# An antibody Fv against a bacterial glutaredoxin family protein

The surface covered in this study, on a bacterial glutaredoxin family protein, combined helices, strands and loops, with charged side chains scattered among nonpolar ones. All structures and binding effects described here came from computation, and none is an experimental observation.

Target sequence: MPEVTVYTTSTCPWCSKLKSFLKEEGISFTEVNVGEDPEAARRMVKLTGQRSVPVTTIDEQIIIGYDPDGIRAALADVEAGES

Starting Fv: VH: QVQLPESGPRLVKPSETLSLTCSVSGESIDGNNNYLTWIRQHPGKGLEWIGNIEAGGGTEYSPSLKTRLTISIDTSKNQFYLRLNSATAADTAVYYCARYMLLRIKKYNSTLALAVWGQGTTVTVSS VL: DIVMTQSPLSLPVTPGEPASISCRSSQSLVFLKRRNLLDWYLQKPGQSPQLLIYLASNRLSGVPDRFSGSGSGTYFTLKISRVEAEDVGVYYCMQGLGAPYTFGQGTKVEIK

A model of the two together, with the target as the first chain:
Amino acid sequence: MPEVTVYTTSTCPWCSKLKSFLKEEGISFTEVNVGEDPEAARRMVKLTGQRSVPVTTIDEQIIIGYDPDGIRAALADVEAGES
Amino acid sequence: QVQLPESGPRLVKPSETLSLTCSVSGESIDGNNNYLTWIRQHPGKGLEWIGNIEAGGGTEYSPSLKTRLTISIDTSKNQFYLRLNSATAADTAVYYCARYMLLRIKKYNSTLALAVWGQGTTVTVSS
Amino acid sequence: DIVMTQSPLSLPVTPGEPASISCRSSQSLVFLKRRNLLDWYLQKPGQSPQLLIYLASNRLSGVPDRFSGSGSGTYFTLKISRVEAEDVGVYYCMQGLGAPYTFGQGTKVEIK
Repeated sequence: MPEVTVYTTSTCPWCSKLKSFLKEEGISFTEVNVGEDPEAARRMVKLTGQRSVPVTTIDEQIIIGYDPDGIRAALADVEAGES
Repeated sequence: QVQLPESGPRLVKPSETLSLTCSVSGESIDGNNNYLTWIRQHPGKGLEWIGNIEAGGGTEYSPSLKTRLTISIDTSKNQFYLRLNSATAADTAVYYCARYMLLRIKKYNSTLALAVWGQGTTVTVSS
Repeated sequence: DIVMTQSPLSLPVTPGEPASISCRSSQSLVFLKRRNLLDWYLQKPGQSPQLLIYLASNRLSGVPDRFSGSGSGTYFTLKISRVEAEDVGVYYCMQGLGAPYTFGQGTKVEIK
């Protein structure tokens, strides 16, 4: 199964929308709140070059922003390779 | 094109503060991908990372310099700064500012790499 | 600190011949399963360093295809398939995994 992580803050409307999308699609994920964890915020900046949330990682793939189509494509690629 | 000229005094006396400015042109440092770096190179030697700063003010410092080092940012002037207190002759070097650039790779992936460098400025610490 | 060790430190070459430079790290540079946080730079005489290769094997746009990077974990190689006069300078590997971010000692490539 792919490892899905979403980097968020508590006050991010697009993060709320992204989490709703993932839940509606039945996608399990780990949430990392970078507003409450400065070390996690630094890791996210190192991954993406920016502080903006949401950021989604799916194994080694990184999807910046609210991008349902990108997330679906990344998951489809992982599922095809694992089949 | 993004340019990062370094400026500041070229001669610093021992025990004084080494202060440099990196003026960024061609792109705002208040936006995404604003992860900025100071690096130095001692005469005839290799490269040494000094520290990073990002737009929100978060810093990472080399442990060997941390007690003397301050890196700061002024987004209204599109500049970031190096202050190294209590200078010694060992701080004589060429100082570079540099900027991470967001680079795309396959599969919707991206990464940071230190792709934009200033021309460097020589600082001599001598009495 | 992650120690980066380059070999050789000096590499005299004949134009048109291949060149190979290795870089070894004191610990694995892998992040997020398959990302090797290893970059290669060239510092030509009198110039600032310039990025050649990022994530071990990705050539920066504009870098000639005679440059290639490979390797994983703790051992990495930069190859120049046919050296040209403009390729002289000092080559550095750099790890991006953890502060302090460290460079190899440099490999001086020069025409013999």

Residues are numbered sequentially along each chain. Each mutant was made from, and compared with, the best design so far, called the incumbent. The starting Fv had no reliable predicted pose.

## 1. CDR-H2, L1 and L3

Heavy-chain Gly56Ser accompanied light-chain Leu32Phe and Gly96Ser, at positions with no assignable contacts. Next to the incumbent, this mutant was predicted to bind worse, and it was dropped. Its pose remained too uncertain to suggest why.

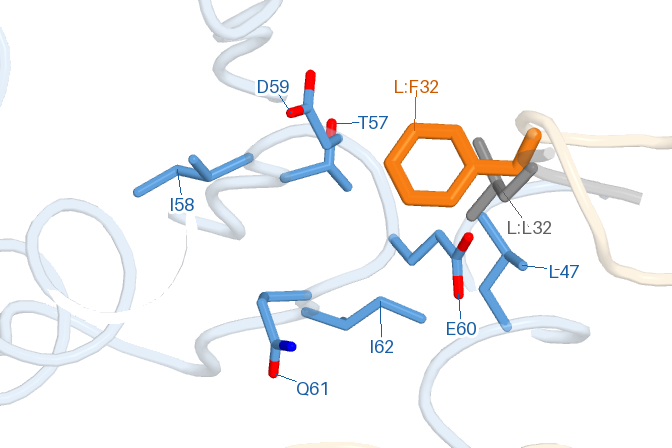
Light-chain Leu32Phe near target Leu47, Thr57 and Ile62, with the old side chain gray, the new one orange and target residues blue. Only one of the repeated predictions is pictured each time, with dashes for its possible hydrogen bonds; the text counts only contacts that most of the models share.

## 2. CDR-L1 and L3

Light-chain Leu32Met and Tyr101Trp altered residues whose partners were likewise unknown. On this prediction, the pair would weaken binding, so the starting Fv stayed. Again no dependable pose emerged.

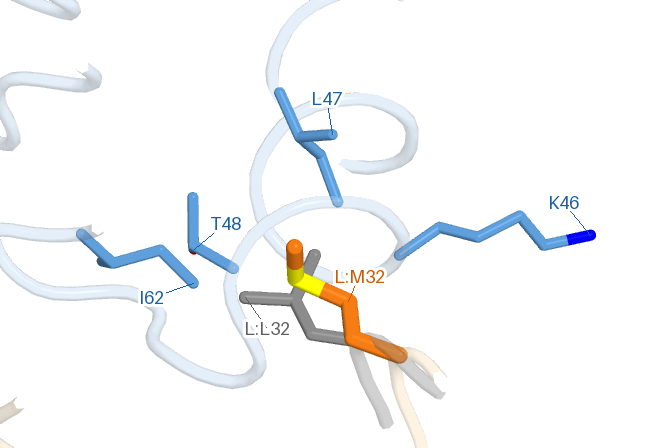
Light-chain Leu32Met near target Lys46, Leu47 and Ile62, with the old binder superposed on the new pose.

## 3. CDR-L3

Light-chain Leu97Asp put a carboxylate in place of a hydrophobic residue with no established contacts. In silico, it lowered affinity and was discarded. The unsettled pose offered no explanation.

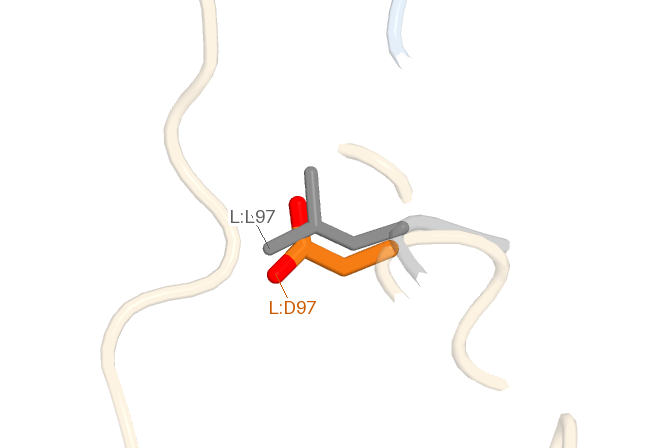
Light-chain Leu97Asp, with the old binder superposed on the new pose and no target residue close enough to draw.

## 4. CDR-H3

Heavy-chain Tyr108Arg replaced an aromatic residue, also without known partners, with a flexible cation. This mutant was predicted to bind far better and became the incumbent.

A credible pose appeared, in which the arginine lay against target Gln61 and Ala73 and formed a backbone-to-backbone hydrogen bond with target Ile62. Tyrosine has the same backbone groups, so the long, pliable side chain probably helped the loop settle against this strand.

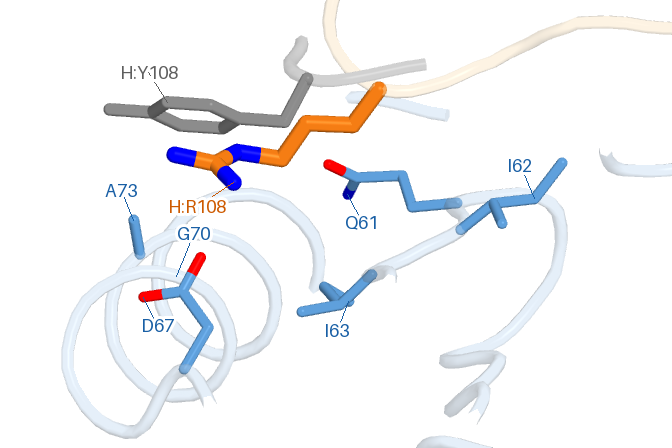
Heavy-chain Tyr108Arg near target Gln61, Ile62 and Ala73.

## 5. CDR-L1

Light-chain Phe31Leu and Arg34Met came together. The phenylalanine had rested on target Arg43 and Leu47; the arginine had formed a salt bridge with target Glu60 and a hydrogen bond to Ser83. The prediction was much weaker binding, and the pair was rejected.

The pose became uncertain. Losing the aromatic surface, the charge pair or both could have been responsible.

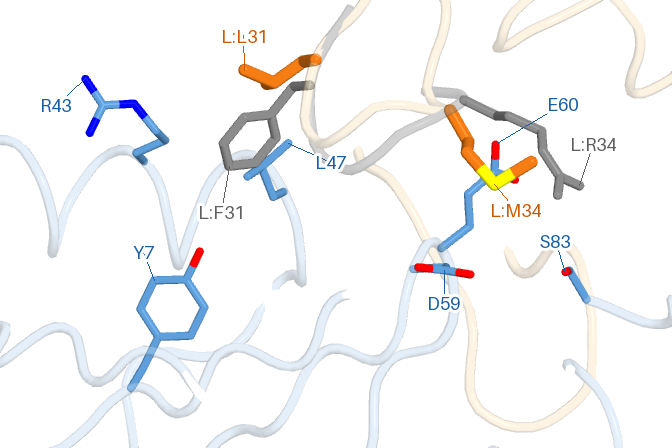
Light-chain Arg34Met and Phe31Leu near target Arg43, Leu47, Glu60 and Ser83.

## 6. CDR-H3 and L1

Heavy-chain Arg108Ile and Leu112Phe joined light-chain Leu37Gly. Besides the arginine's strand contacts, heavy-chain Leu112 had covered target Val45, Lys46 and Gly49, hydrogen-bonding to Lys46 through both backbones. Light-chain Leu37 had grazed target Arg43. Computed affinity fell sharply, and the incumbent stood.

No reliable pose survived. Removing the arginine was a plausible cause, though not an isolated one.

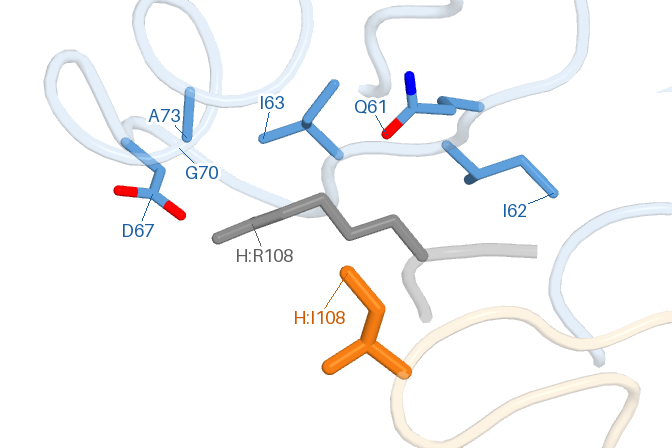
Heavy-chain Arg108Ile near target Gln61, Ile62 and Ala73, with the mutant superposed on the earlier pose.

## 7. CDR-H3 and L1

Heavy-chain Lys107Glu and Asn109Thr accompanied light-chain Leu32Trp. The lysine had brushed target Gln61, the asparagine had brushed Glu60 and Ile62, and the leucine had nestled against Leu47 and Thr57. Beside the incumbent, the mutant was expected to bind far worse and was dropped.

Its placement was unresolved. A carboxylate near an acidic surface, or an indole crowding the leucine's site, may have interfered.

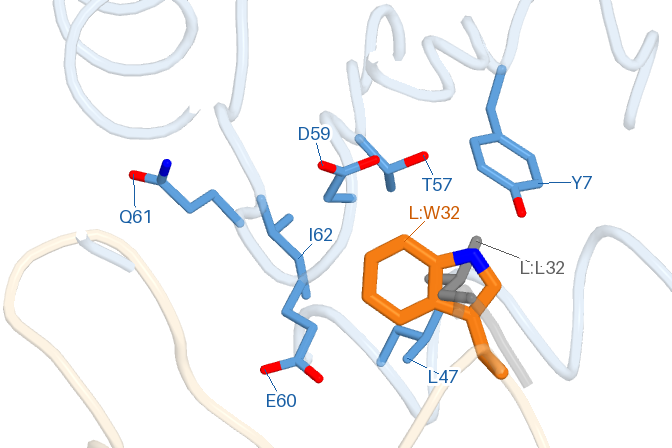
Light-chain Leu32Trp near target Leu47, Thr57 and Ile62.

## 8. CDR-L1

Light-chain Lys33Ile changed a residue that had lain against target Glu3 and Asp59, forming a salt bridge with Asp59 and a hydrogen bond to the Met1 backbone. On this prediction, binding would be much weaker, so the lysine stayed.

This replacement alone left the pose undefined. Isoleucine has neither charge nor a side-chain donor, which likely made it a poor partner for this acidic patch.

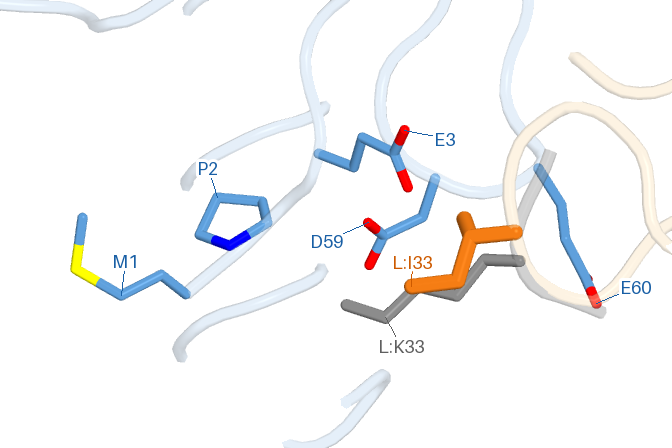
Light-chain Lys33Ile near target Met1, Glu3 and Asp59.

## 9. CDR-L1 and L3

Light-chain Phe31Met altered the ring on target Arg43 and Leu47, while light-chain Leu97Lys altered a residue whose backbone had hydrogen-bonded to Arg43. In silico, affinity dropped steeply, and neither was kept.

The methionine retained only target Leu47, and the lysine found no stable partner, perhaps repelled by Arg43. Heavy-chain bonds to target Arg42, Lys46 and Leu47 also disappeared, despite new light-chain contacts elsewhere.

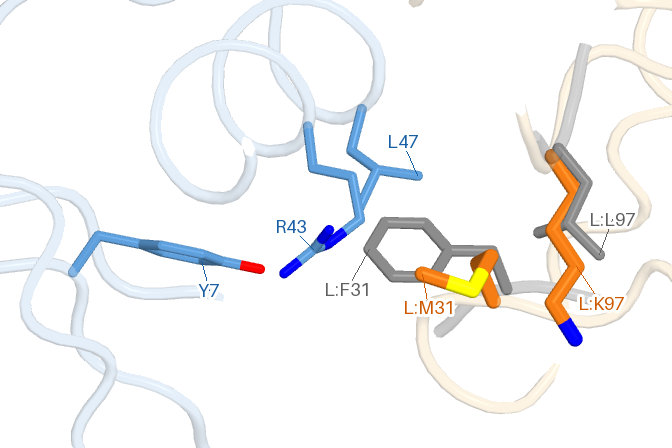
Light-chain Phe31Met and Leu97Lys near target Tyr7, Arg43 and Leu47.

## 10. CDR-H2, H3 and L3

Heavy-chain Glu54Phe and Asn109Val joined light-chain Gly98His. The glutamate had formed a salt bridge with target Arg51, the asparagine had skimmed Glu60 and Ile62, and the glycine had lacked a steady partner. The mutant was predicted to bind better and became the incumbent.

The phenylalanine lay against target Arg51, the valine against Glu60 and Gln61, and the histidine hydrogen-bonded to Arg43. Together these contacts apparently outweighed the lost salt bridge, though individual credit could not be assigned.

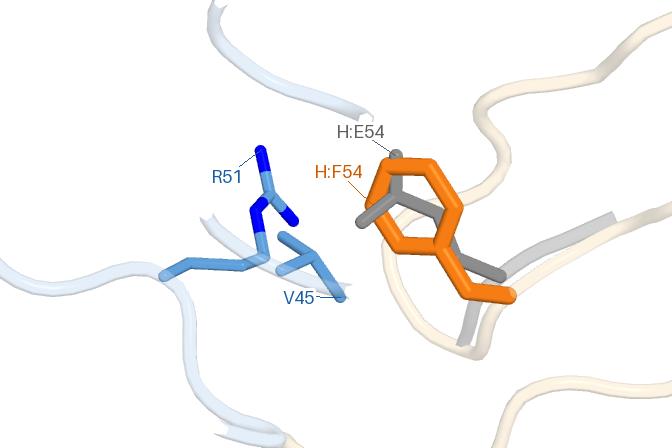
Heavy-chain Glu54Phe near target Val45 and Arg51.

## 11. CDR-H1 and H3

Heavy-chain Tyr35Asp and Tyr100Gly removed a ring resting on target Val45 and Lys46 and another just reaching Lys46. The prediction was far weaker binding, and the incumbent remained.

The pose lost definition. The rings may have supported the antibody's loops as well as covering the target helix.

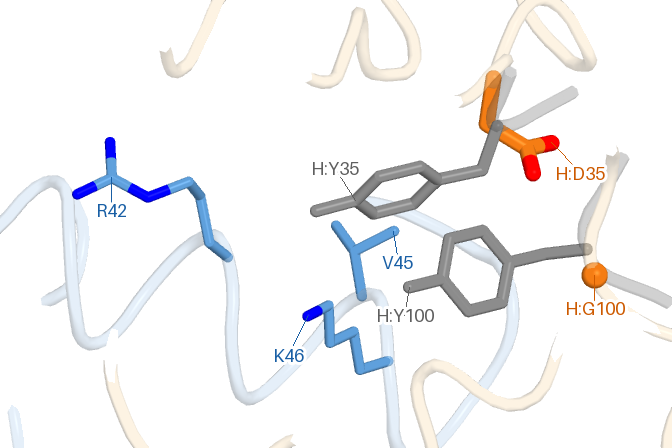
Heavy-chain Tyr35Asp and Tyr100Gly near target Arg42, Val45 and Lys46, with the mutant superposed on the earlier pose.

## 12. CDR-H2 and H3

Heavy-chain Gly56Tyr, Leu102Thr and Leu112Phe changed residues that had, respectively, grazed target Arg51, touched Thr48, and covered Val45, Lys46 and Gly49. Modelled affinity declined greatly, and the set was discarded.

The tyrosine packed against target Arg51, but the threonine lost Thr48 and the phenylalanine kept only Gly49. The leucines probably fitted the helix end more closely.

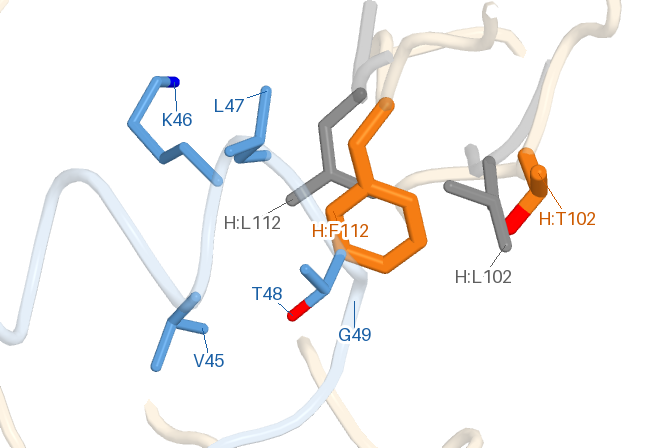
Heavy-chain Leu112Phe and Leu102Thr near target Val45, Lys46, Thr48 and Gly49.

## 13. CDR-H2, H3 and L3

Heavy-chain Asn52His and Leu112Asp accompanied light-chain Tyr101Trp. All had met target Lys46: the asparagine lightly, the leucine through packing and backbone, the tyrosine by a hydrogen bond. Against the incumbent, predicted binding was far worse, and the mutant was rejected.

The aspartate gained a salt bridge with target Lys46 but lost Val45 and Gly49. The histidine disengaged, and the tryptophan shifted to target Arg42. The new charge pair apparently could not offset these changes.

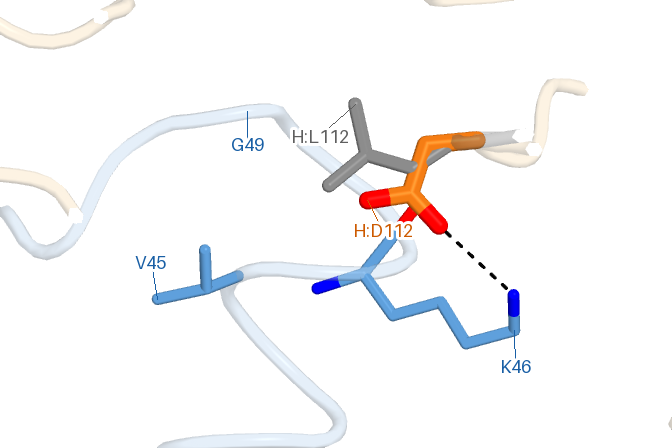
Heavy-chain Leu112Asp near target Val45, Lys46 and Gly49.

## 14. CDR-H2 and H3

Heavy-chain Glu60Leu and Leu102Ile, at residues touching target Arg42 and Thr48 respectively, joined heavy-chain Arg108Ala. In the incumbent, this arginine had spanned target Gln61 to Ile63, Ala73 and Ala74, and formed a salt bridge with Asp77. On this prediction, binding would weaken greatly, so none was retained.

No trustworthy pose remained. Alanine could supply neither the arginine's reach nor its charge, although the other replacements may have contributed.

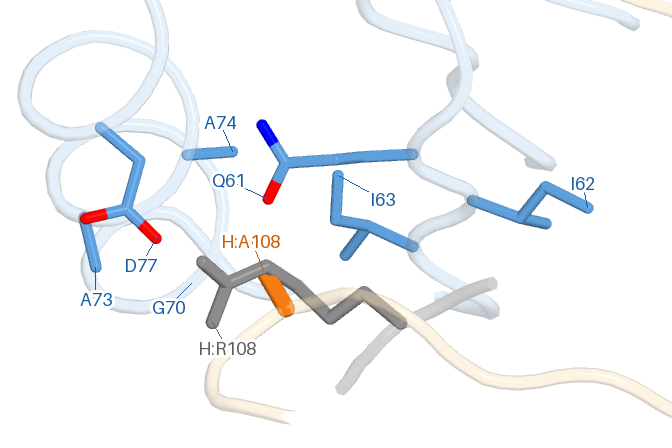
Heavy-chain Arg108Ala near target Gln61, Ile62, Ala73 and Asp77.

## 15. CDR-H3

Heavy-chain Leu112Lys alone altered the leucine over target Val45, Lys46 and Gly49. In silico, it reduced affinity sharply and was dropped.

The lysine touched only target Gly49, and its backbone bond to Lys46 was gone. Charge repulsion may have contributed, but the similar loss of Val45 with phenylalanine and aspartate suggested that leucine's nonpolar shape mattered.

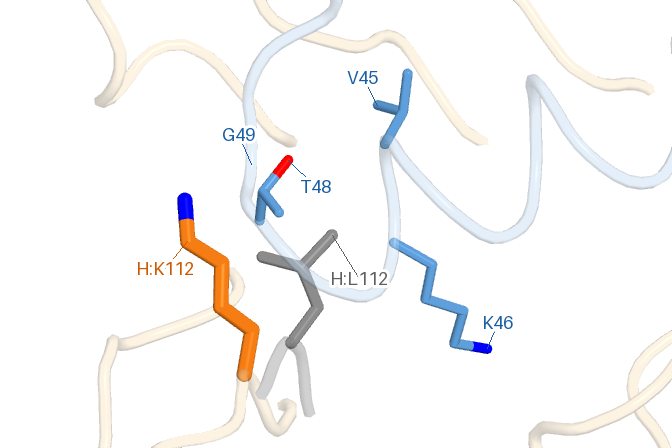
Heavy-chain Leu112Lys near target Val45, Lys46 and Gly49.

## 16. CDR-H2 and L3

Heavy-chain Glu60Asp shortened a side chain lying against target Arg42, and light-chain Leu97Phe enlarged a residue whose backbone bonded to target Arg43. The mutant was predicted to bind better and became the incumbent.

The aspartate formed a salt bridge with target Arg42, while the phenylalanine kept the backbone bond and added packing against Arg43. Neighboring light-chain residues reached target Glu39, although some contacts elsewhere lapsed. Either replacement could have supplied the gain.

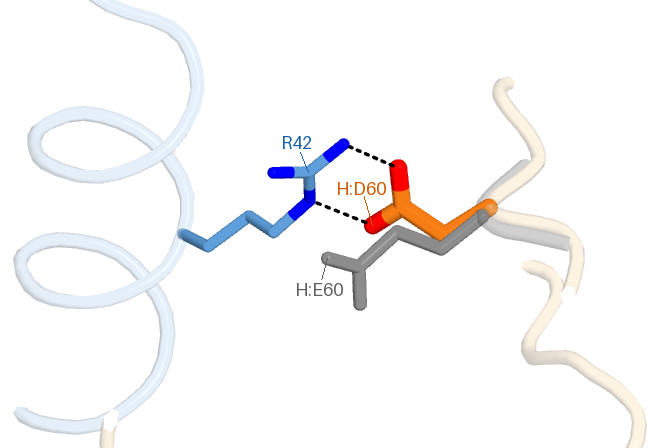
Heavy-chain Glu60Asp near target Arg42, with the old binder superposed on the new pose.

## The final design

The best design carried heavy-chain Glu54Phe, Glu60Asp, Tyr108Arg and Asn109Val with light-chain Leu97Phe and Gly98His. It had a confidently modelled interface and was predicted to bind far better than the starting Fv.

Final Fv: VH: QVQLPESGPRLVKPSETLSLTCSVSGESIDGNNNYLTWIRQHPGKGLEWIGNIFAGGGTDYSPSLKTRLTISIDTSKNQFYLRLNSATAADTAVYYCARYMLLRIKKRVSTLALAVWGQGTTVTVSS VL: DIVMTQSPLSLPVTPGEPASISCRSSQSLVFLKRRNLLDWYLQKPGQSPQLLIYLASNRLSGVPDRFSGSGSGTYFTLKISRVEAEDVGVYYCMQGFHAPYTFGQGTKVEIK

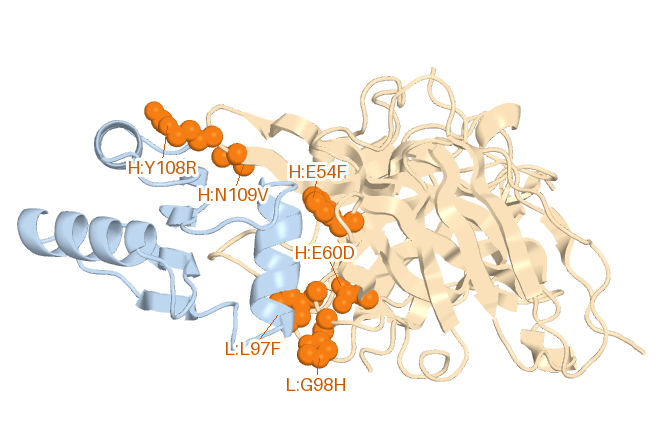
The final complex, with the target pale blue, the binder pale orange and side chains differing from the start as orange spheres.

## What the predictions favored

Single replacements gave the clearest guidance. The predictions favored arginine at heavy-chain 108, beside target Gln61, Ile62 and Asp77; leucine at heavy-chain 112, over target Val45, Lys46 and Gly49; and lysine at light-chain 33, facing target Asp59.

Combined replacements gave more tentative support to a cation at light-chain 34 near target Glu60, and aspartate at heavy-chain 60 against target Arg42. They also favored phenylalanines at heavy-chain 54 and light-chain 31 and 97, lying against target arginines, and leucines at light-chain 32 and heavy-chain 102, on target Leu47 and Thr48.

The changes to avoid, on these predictions, were removing cations from the target's acidic side, stripping aromatic cover from its helix, placing charge at light-chain 97, and adding charge or bulk at heavy-chain 112.